The target was a bacterial NADPH-dependent 7-cyano-7-deazaguanine reductase.

Target sequence: MKKEILEVFDNTFPGRDYTIEIVNPEFTSVCPITALPDFGTIIIRYIPDKSCVELKSLKYYFLEFRNAGIFYENITNTILDDLTSVLQPREMTVITQWKARGGITETVSVTWPQKQ

Starting minibinder sequence: MTEFERFMHRLAREYLAQRNALVEEARNEEDEAEEEEVFEAIFRLIRFYFDRFDELQEEYDANN

The predicted pose of the binder on its target:
Amino acid sequence: MKKEILEVFDNTFPGRDYTIEIVNPEFTSVCPITALPDFGTIIIRYIPDKSCVELKSLKYYFLEFRNAGIFYENITNTILDDLTSVLQPREMTVITQWKARGGITETVSVTWPQKQ
Amino acid sequence: MTEFERFMHRLAREYLAQRNALVEEARNEEDEAEEEEVFEAIFRLIRFYFDRFDELQEEYDANN
Repeated sequence: MKKEILEVFDNTFPGRDYTIEIVNPEFTSVCPITALPDFGTIIIRYIPDKSCVELKSLKYYFLEFRNAGIFYENITNTILDDLTSVLQPREMTVITQWKARGGITETVSVTWPQKQ
Repeated sequence: MTEFERFMHRLAREYLAQRNALVEEARNEEDEAEEEEVFEAIFRLIRFYFDRFDELQEEYDANN
């Protein structure tokens, strides 16, 4: 039910390309291995076509990732798929940044549309 | 499961219960200013538990 939470509004400047960057520095999910909470930062960059995402609905959307564990790679790709299906942007990149125990960090980046 | 792991999972359940309650409170709040205050409380809770989990893990690693 996650992407159904997302709401959109009209882009009133469709005649030019401009980039919207959204940063959520307090994202949390549940680690599939440990079943403990993980914490990270989500960065979304997109060029809107007809629609922009409504930010309050996006806050609720991110908070829905509280259930059974999903790997960081799956979270990042799921967010991209949900947002692109709802927004139909000209392009989008989703980046997630995770602090792993032991000093290892992981960054996952996915871009739509995919290169051919 | 070790006693440390059991304690961490109990703490995680406490965090999730509080977080879920605050999210429900935000959804039921009709005043936009009050809803924003609830979001601030949610994000403060998330940061508090992130720091707490990190601190507990560091202490455990130092002693084991």

All structures and binding changes described here were computed rather than measured, and reflect how a predictive model judged each variant's interface.

The first round made the substitution F50→R in the binder's second helix, where the phenylalanine had rested against target F39. The variant was predicted to be a better binder than the start and became the working design. The arginine still lay against target F39, while binder R47 gained packing against target E26 and binder R27 was no longer near the like charge of target R66. An aromatic ring was apparently unnecessary here, perhaps because the methylene groups of arginine can serve the same purpose.

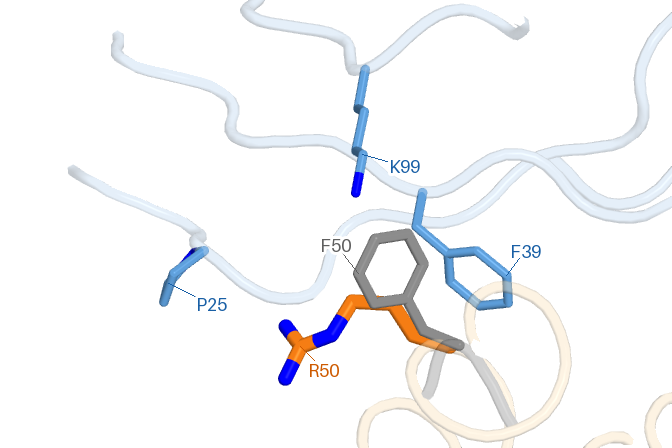
F50→R beside target P25, F39 and K99, with the old side chain in gray, the new one in orange and target residues in blue. The close-ups each come from a single predicted structure, whose polar contacts are dashed; only those that persist from model to model count as bonds in the text.

Round two tested N20→Q in the first helix, where the asparagine only grazed target R66. Engineered into the working design, the substitution was predicted to preserve binding, and it was not kept. The longer amide found no stable partner, and binder R19 lost its packing against target T28.

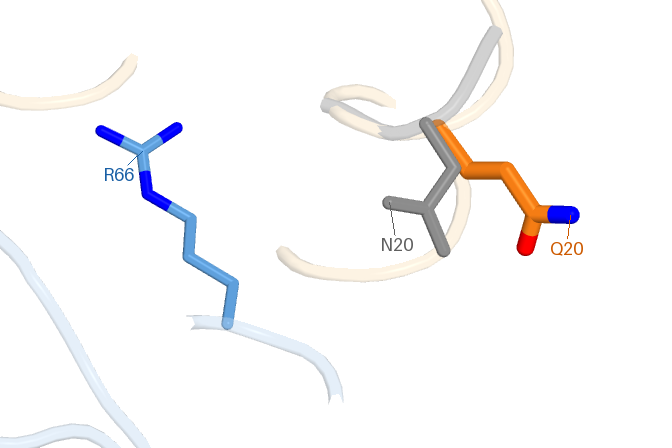
N20→Q, shown with target R66.

In round three, Q57→M replaced a glutamine late in the second helix that lightly touched target R101. The change had a neutral influence on modelled binding, and the glutamine stayed. Methionine packed against R101, but this fuller nonpolar contact seemed to be worth little.

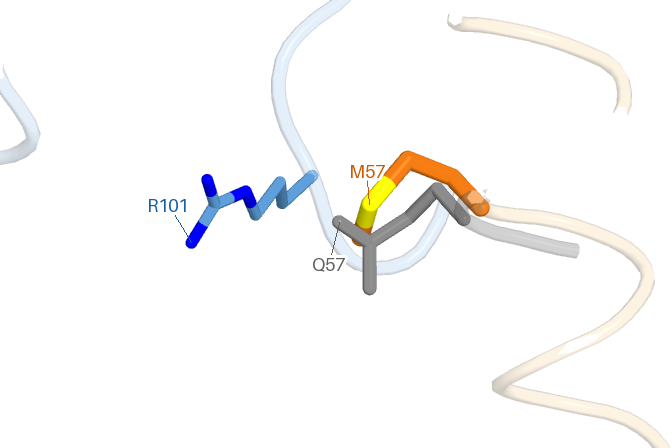
Q57→M, shown with target R101.

Round four returned to the marginal contact with target R66 through N20→Y. Predicted binding was preserved, leaving the working design unchanged. Like glutamine, tyrosine made no lasting contact, and binder R19 lost its hydrogen bond to the backbone of target L63. In this background, position 20 appeared to contribute little.

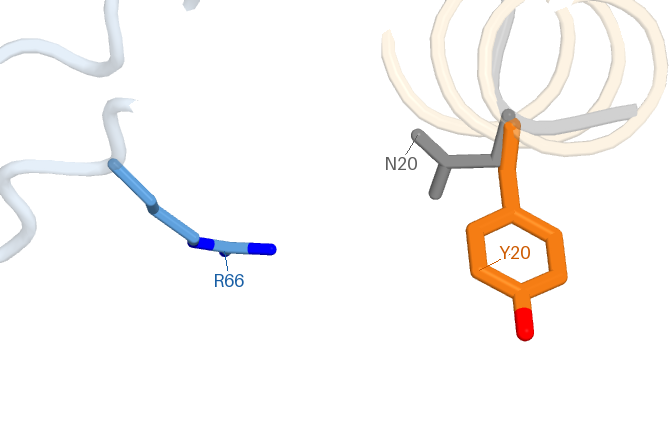
N20→Y, shown with target R66.

Round five introduced F53→W in the second helix, where the phenyl ring lay against target P37 and F39. The model rated it a poorer binder than the working design, and it was discarded. Tryptophan kept both contacts and reached target L36, while binder M8 lost its own contact with L36 and binder N20 gained a hydrogen bond to target R66. The larger ring may have displaced existing packing instead of adding to it.

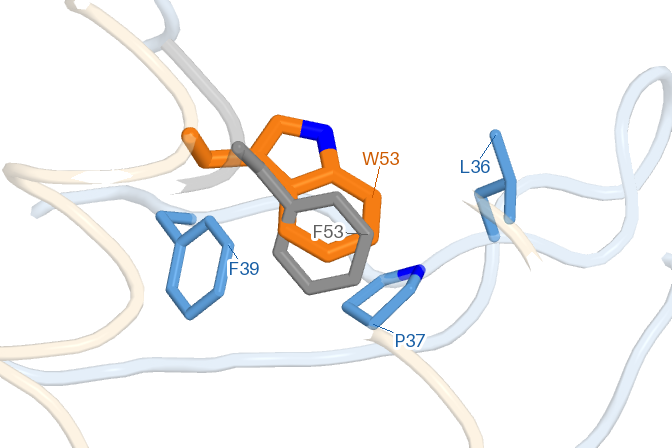
F53→W among target L36, P37 and F39.

Round six made Y15→R in the first helix. The tyrosine had hydrogen-bonded to target T28 and packed against target P37 and F39. Introduced into the working design, arginine was predicted to loosen binding and was rejected. It retained the T28 bond and the P37 contact but not the contact with F39. New interactions nearby, including binder L16 against target N67 and binder N20 with target R66, did not compensate, suggesting that the ring's fit against the nonpolar patch mattered.

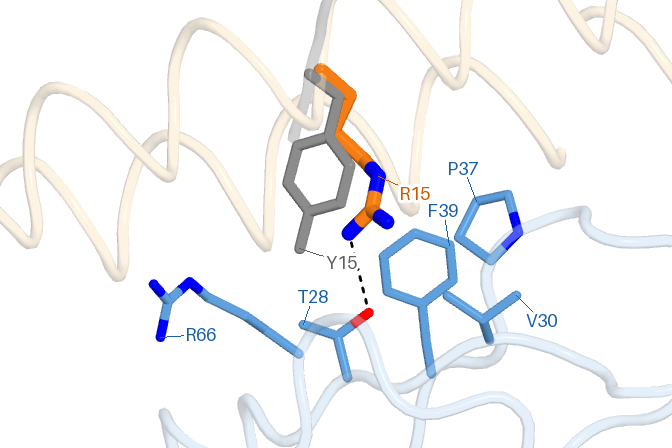
Y15→R among target T28, V30, P37, F39 and R66.

In round seven, A12→W replaced a first-helix alanine that sat against target P37. The substitution disfavored binding in the model and was dropped. Tryptophan touched target T28 and V30 as well as P37, but binder Y15 came away from P37, binder R19 came away from T28, and binder H9 lost its hydrogen bond to the backbone of target T34. The small alanine probably allowed its neighbours to seat closely.

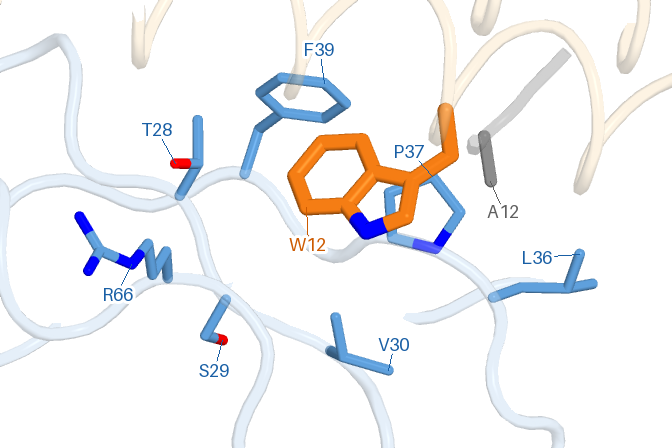
A12→W with nearby target residues, including T28, V30 and P37.

Round eight tested R47→Y, at a second-helix arginine that packed against target E26 and formed a salt bridge with it. Computed binding was essentially unchanged, and the arginine remained. Tyrosine had no persistent partner, and binder F39 lost contact with target K56, while binder R19 shifted its hydrogen bonding from target L63 to R66 and N67. Either the salt bridge contributed little or such rearrangements offset its loss.

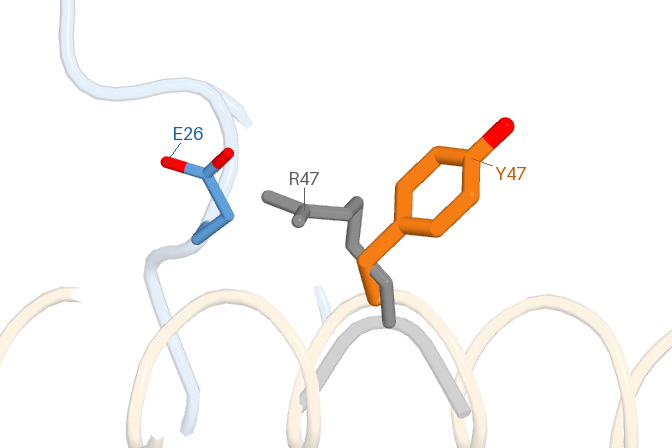
R47→Y, shown with target E26.

Round nine made F53→Y, adding a hydroxyl to the ring that contacted target P37 and F39. This variant was expected to bind more poorly than the working design and was set aside. The contacts were unchanged and did not explain the result. One possibility is that the hydroxyl gave up water near a nonpolar surface without gaining a hydrogen bond.

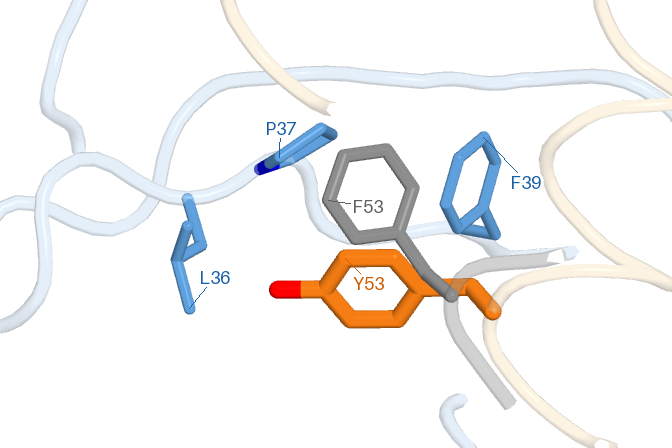
F53→Y among target L36, P37 and F39.

In round ten, Y15→V put a short, branched side chain in place of the tyrosine that spanned target T28, P37 and F39. Built into the working design, it weakened predicted binding and was not retained. Valine held none of these contacts, and binder R19 also lost its packing against T28. Together with the arginine variant, this suggested that position 15 needed both reach and a broad packing face.

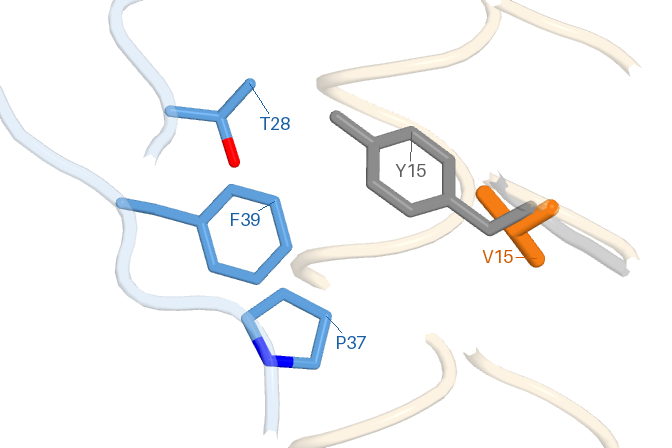
Y15→V among target T28, P37 and F39.

Round eleven examined E35→Q in the second helix, where glutamate packed against target K56, formed a salt bridge with it and hydrogen-bonded to target Y60. Its predicted influence on binding was neutral, so glutamate stayed. Glutamine hydrogen-bonded to both residues, although binder A26 and F39 lost packing against Y60 and K56, respectively, and binder V23 gained packing against target R66. A neutral polar group seemed sufficient here.

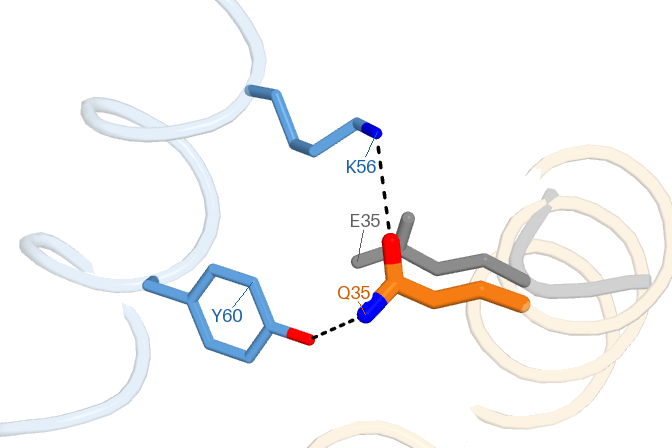
E35→Q, shown with target K56 and Y60.

Round twelve made M8→Q at a first-helix methionine that leaned on target L36. Modelled binding was maintained, and the substitution was not carried forward. Glutamine also packed against L36, and binder N20 gained a hydrogen bond to target R66. The contact apparently tolerated a polar side chain of similar length.

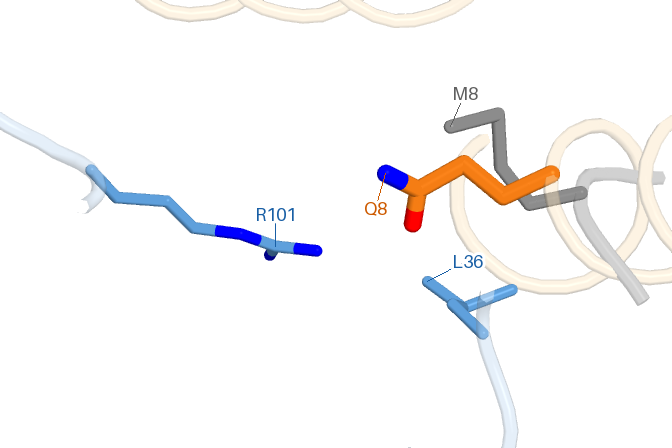
M8→Q, shown with target L36 and R101.

Round thirteen introduced R27→N near the end of the first helix, where arginine lay against target Y60 and formed a salt bridge with target E64. The variant was predicted to be a better binder and became the working design, now carrying F50→R/R27→N. Asparagine made no consistent contact of its own. Binder R19 gained hydrogen bonds to target N67 and the backbone of R66, and binder V23 met R66, whereas binder H9 lost its hold on target T34 and A35, and R19 its packing against target T28. These mixed changes offered no clear explanation, and the benefit may have been indirect.

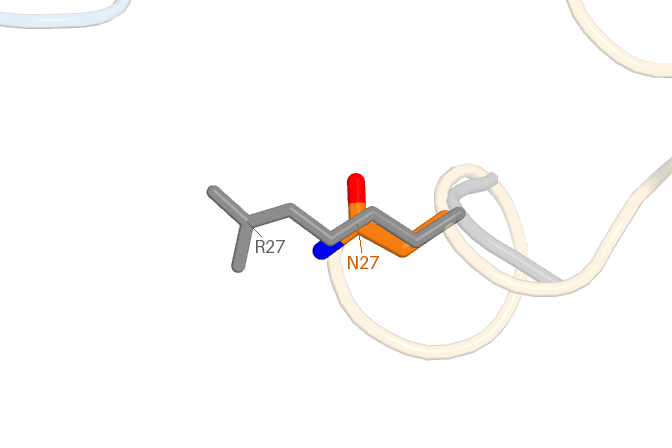
R27→N, with the old binder laid onto the new pose and no target residue close enough to be drawn.

Round fourteen tested R19→L in the first helix. The arginine had hydrogen-bonded to target N67 and the backbone of target R66, and it packed against R66 with the two positive charges close together. Engineered into the working design, leucine was predicted to tighten binding greatly, and it was carried forward. It packed against R66, binder N20 gained a hydrogen bond to that residue, and binder H9 recovered its contacts with target T34 and A35. Binder E32 and E36 lost salt bridges to target K56, and binder F43 lost contact with target L63. Relief of charge repulsion, with packing retained, probably outweighed these losses.

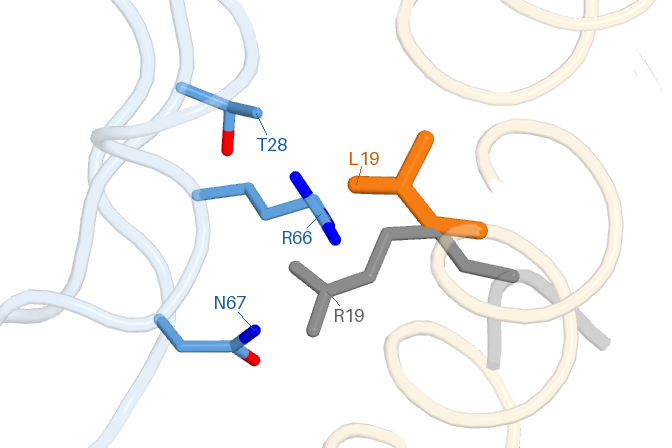
R19→L among target T28, R66 and N67.

Round fifteen made N20→Y in this new background, where the asparagine hydrogen-bonded to target R66 and N67. The substitution strongly disfavored predicted binding and was rejected. Tyrosine formed no stable contact, and the binder adopted a different pose. The same change had been neutral in round four, when the asparagine was scarcely engaged, so its cost probably depended on the hydrogen bonds that had formed since.

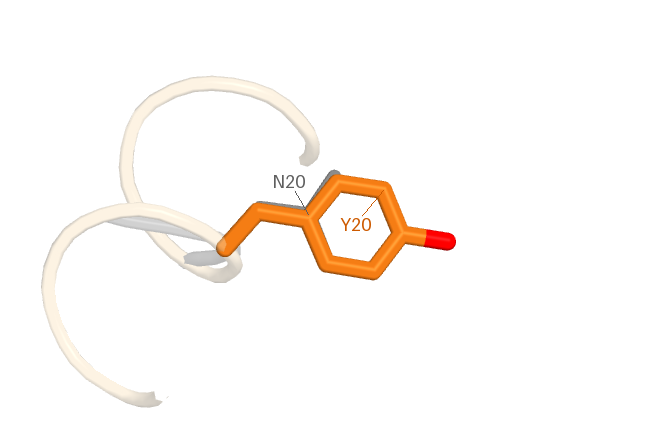
N20→Y, with the old binder overlaid on the new pose and no target residue near enough to be shown.

In round sixteen, N20→D placed a negative charge on the binder's partner for target R66 and N67. Binding was predicted to be preserved, and asparagine was retained. Aspartate formed a salt bridge with R66 and kept the bond to N67, while binder E35 gained packing against target Y60 and binder D54 paired with target K99. A short polar side chain engaging both partners seemed to suffice, with or without charge.

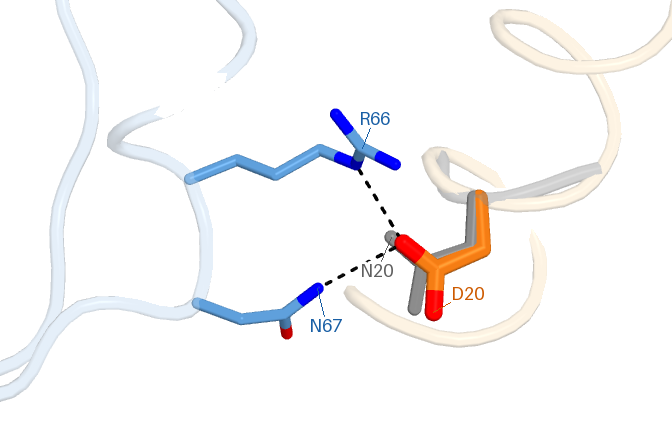
N20→D, shown with target R66 and N67.

Round seventeen reversed a charge with E36→R, at a second-helix glutamate that only brushed target K59. The model placed the variant on par with the working design, which was left as it was. Arginine found no steady partner, and binder D54 again paired with target K99. The flexible side chain could presumably avoid the nearby lysines.

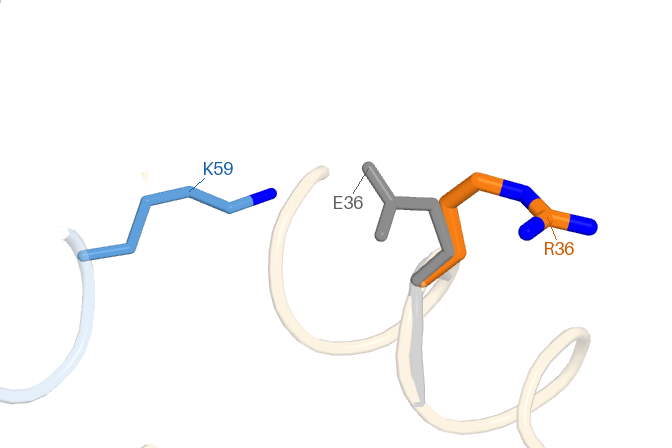
E36→R, shown with target K59.

Round eighteen shortened the same glutamate beside target K59 through E36→D. Placed in the working design, aspartate left computed binding about the same and was not adopted. It formed a salt bridge with target K56, and binder E35 gained packing against target Y60. Since either charge was tolerated, position 36 was probably peripheral.

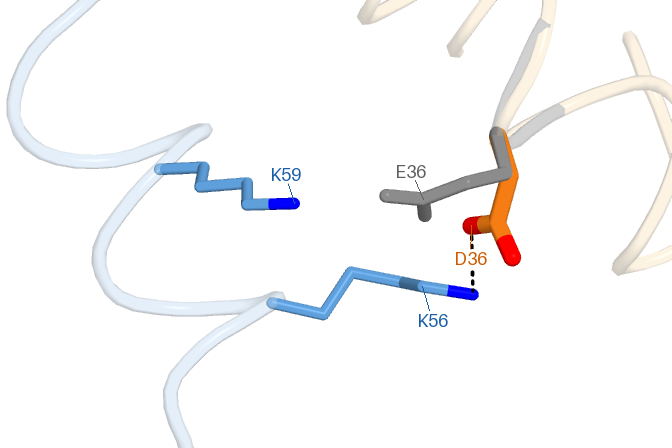
E36→D, shown with target K56 and K59.

Round nineteen made R47→A, truncating the arginine that packed and paired with target E26. The effect on predicted binding was neutral, and arginine was kept. Alanine scarcely reached E26, while binder D54 gained a salt bridge with target K99. As with tyrosine at this position, the ion pair with E26 appeared dispensable.

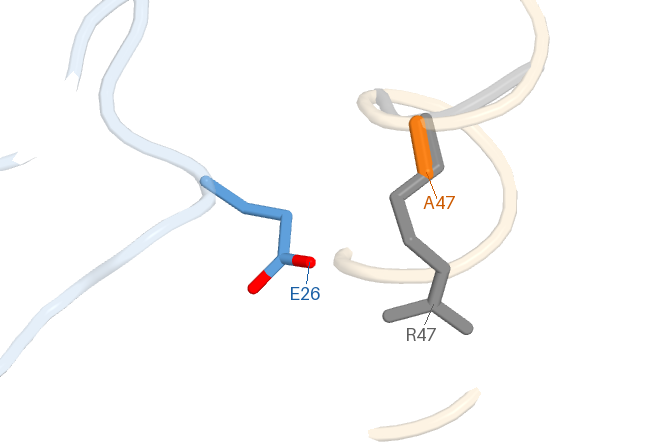
R47→A, shown with target E26.

The best design overall was the one reached in round fourteen, carrying R19→L/R27→N/F50→R. Its interface was modelled with confidence, and it was predicted to bind far better than the start.

Final sequence: MTEFERFMHRLAREYLAQLNALVEEANNEEDEAEEEEVFEAIFRLIRFYRDRFDELQEEYDANN

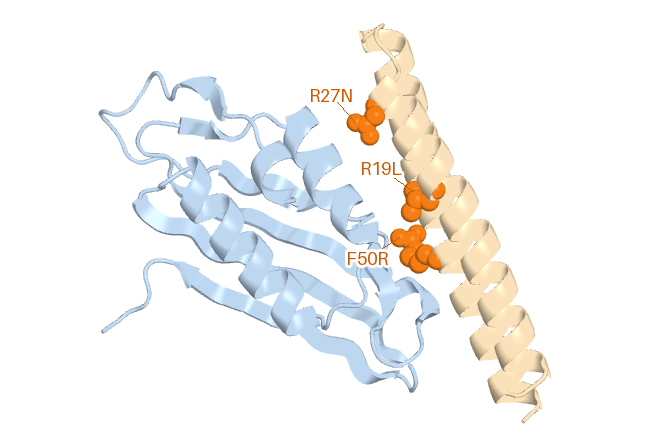
The whole final complex, with the target in pale blue, the binder in pale orange and the side chains that differ from the start as orange spheres.

Taken together, the predictions favored a binder that fitted closely against target P37 and F39, with a small residue at binder position 12, phenylalanine at 53, and a tyrosine at 15 that also hydrogen-bonded to target T28. Around target R66 and N67, they favored nonpolar leucine at binder position 19 and a short hydrogen-bonding residue, asparagine or aspartate, at 20. Asparagine was preferred to arginine at 27, and arginine to phenylalanine at 50, for less certain reasons. Binder H9, V23, A26, F39, I42, F43 and I46 also lined the interface but were never varied, whereas positions 8, 35, 36, 47 and 57 tolerated the replacements tried.

The features to avoid, by the same predictions, were a positive charge at binder position 19, a bulky ring at 12 or at an engaged position 20, loss of the tyrosine ring at 15, and a larger or more polar ring at 53.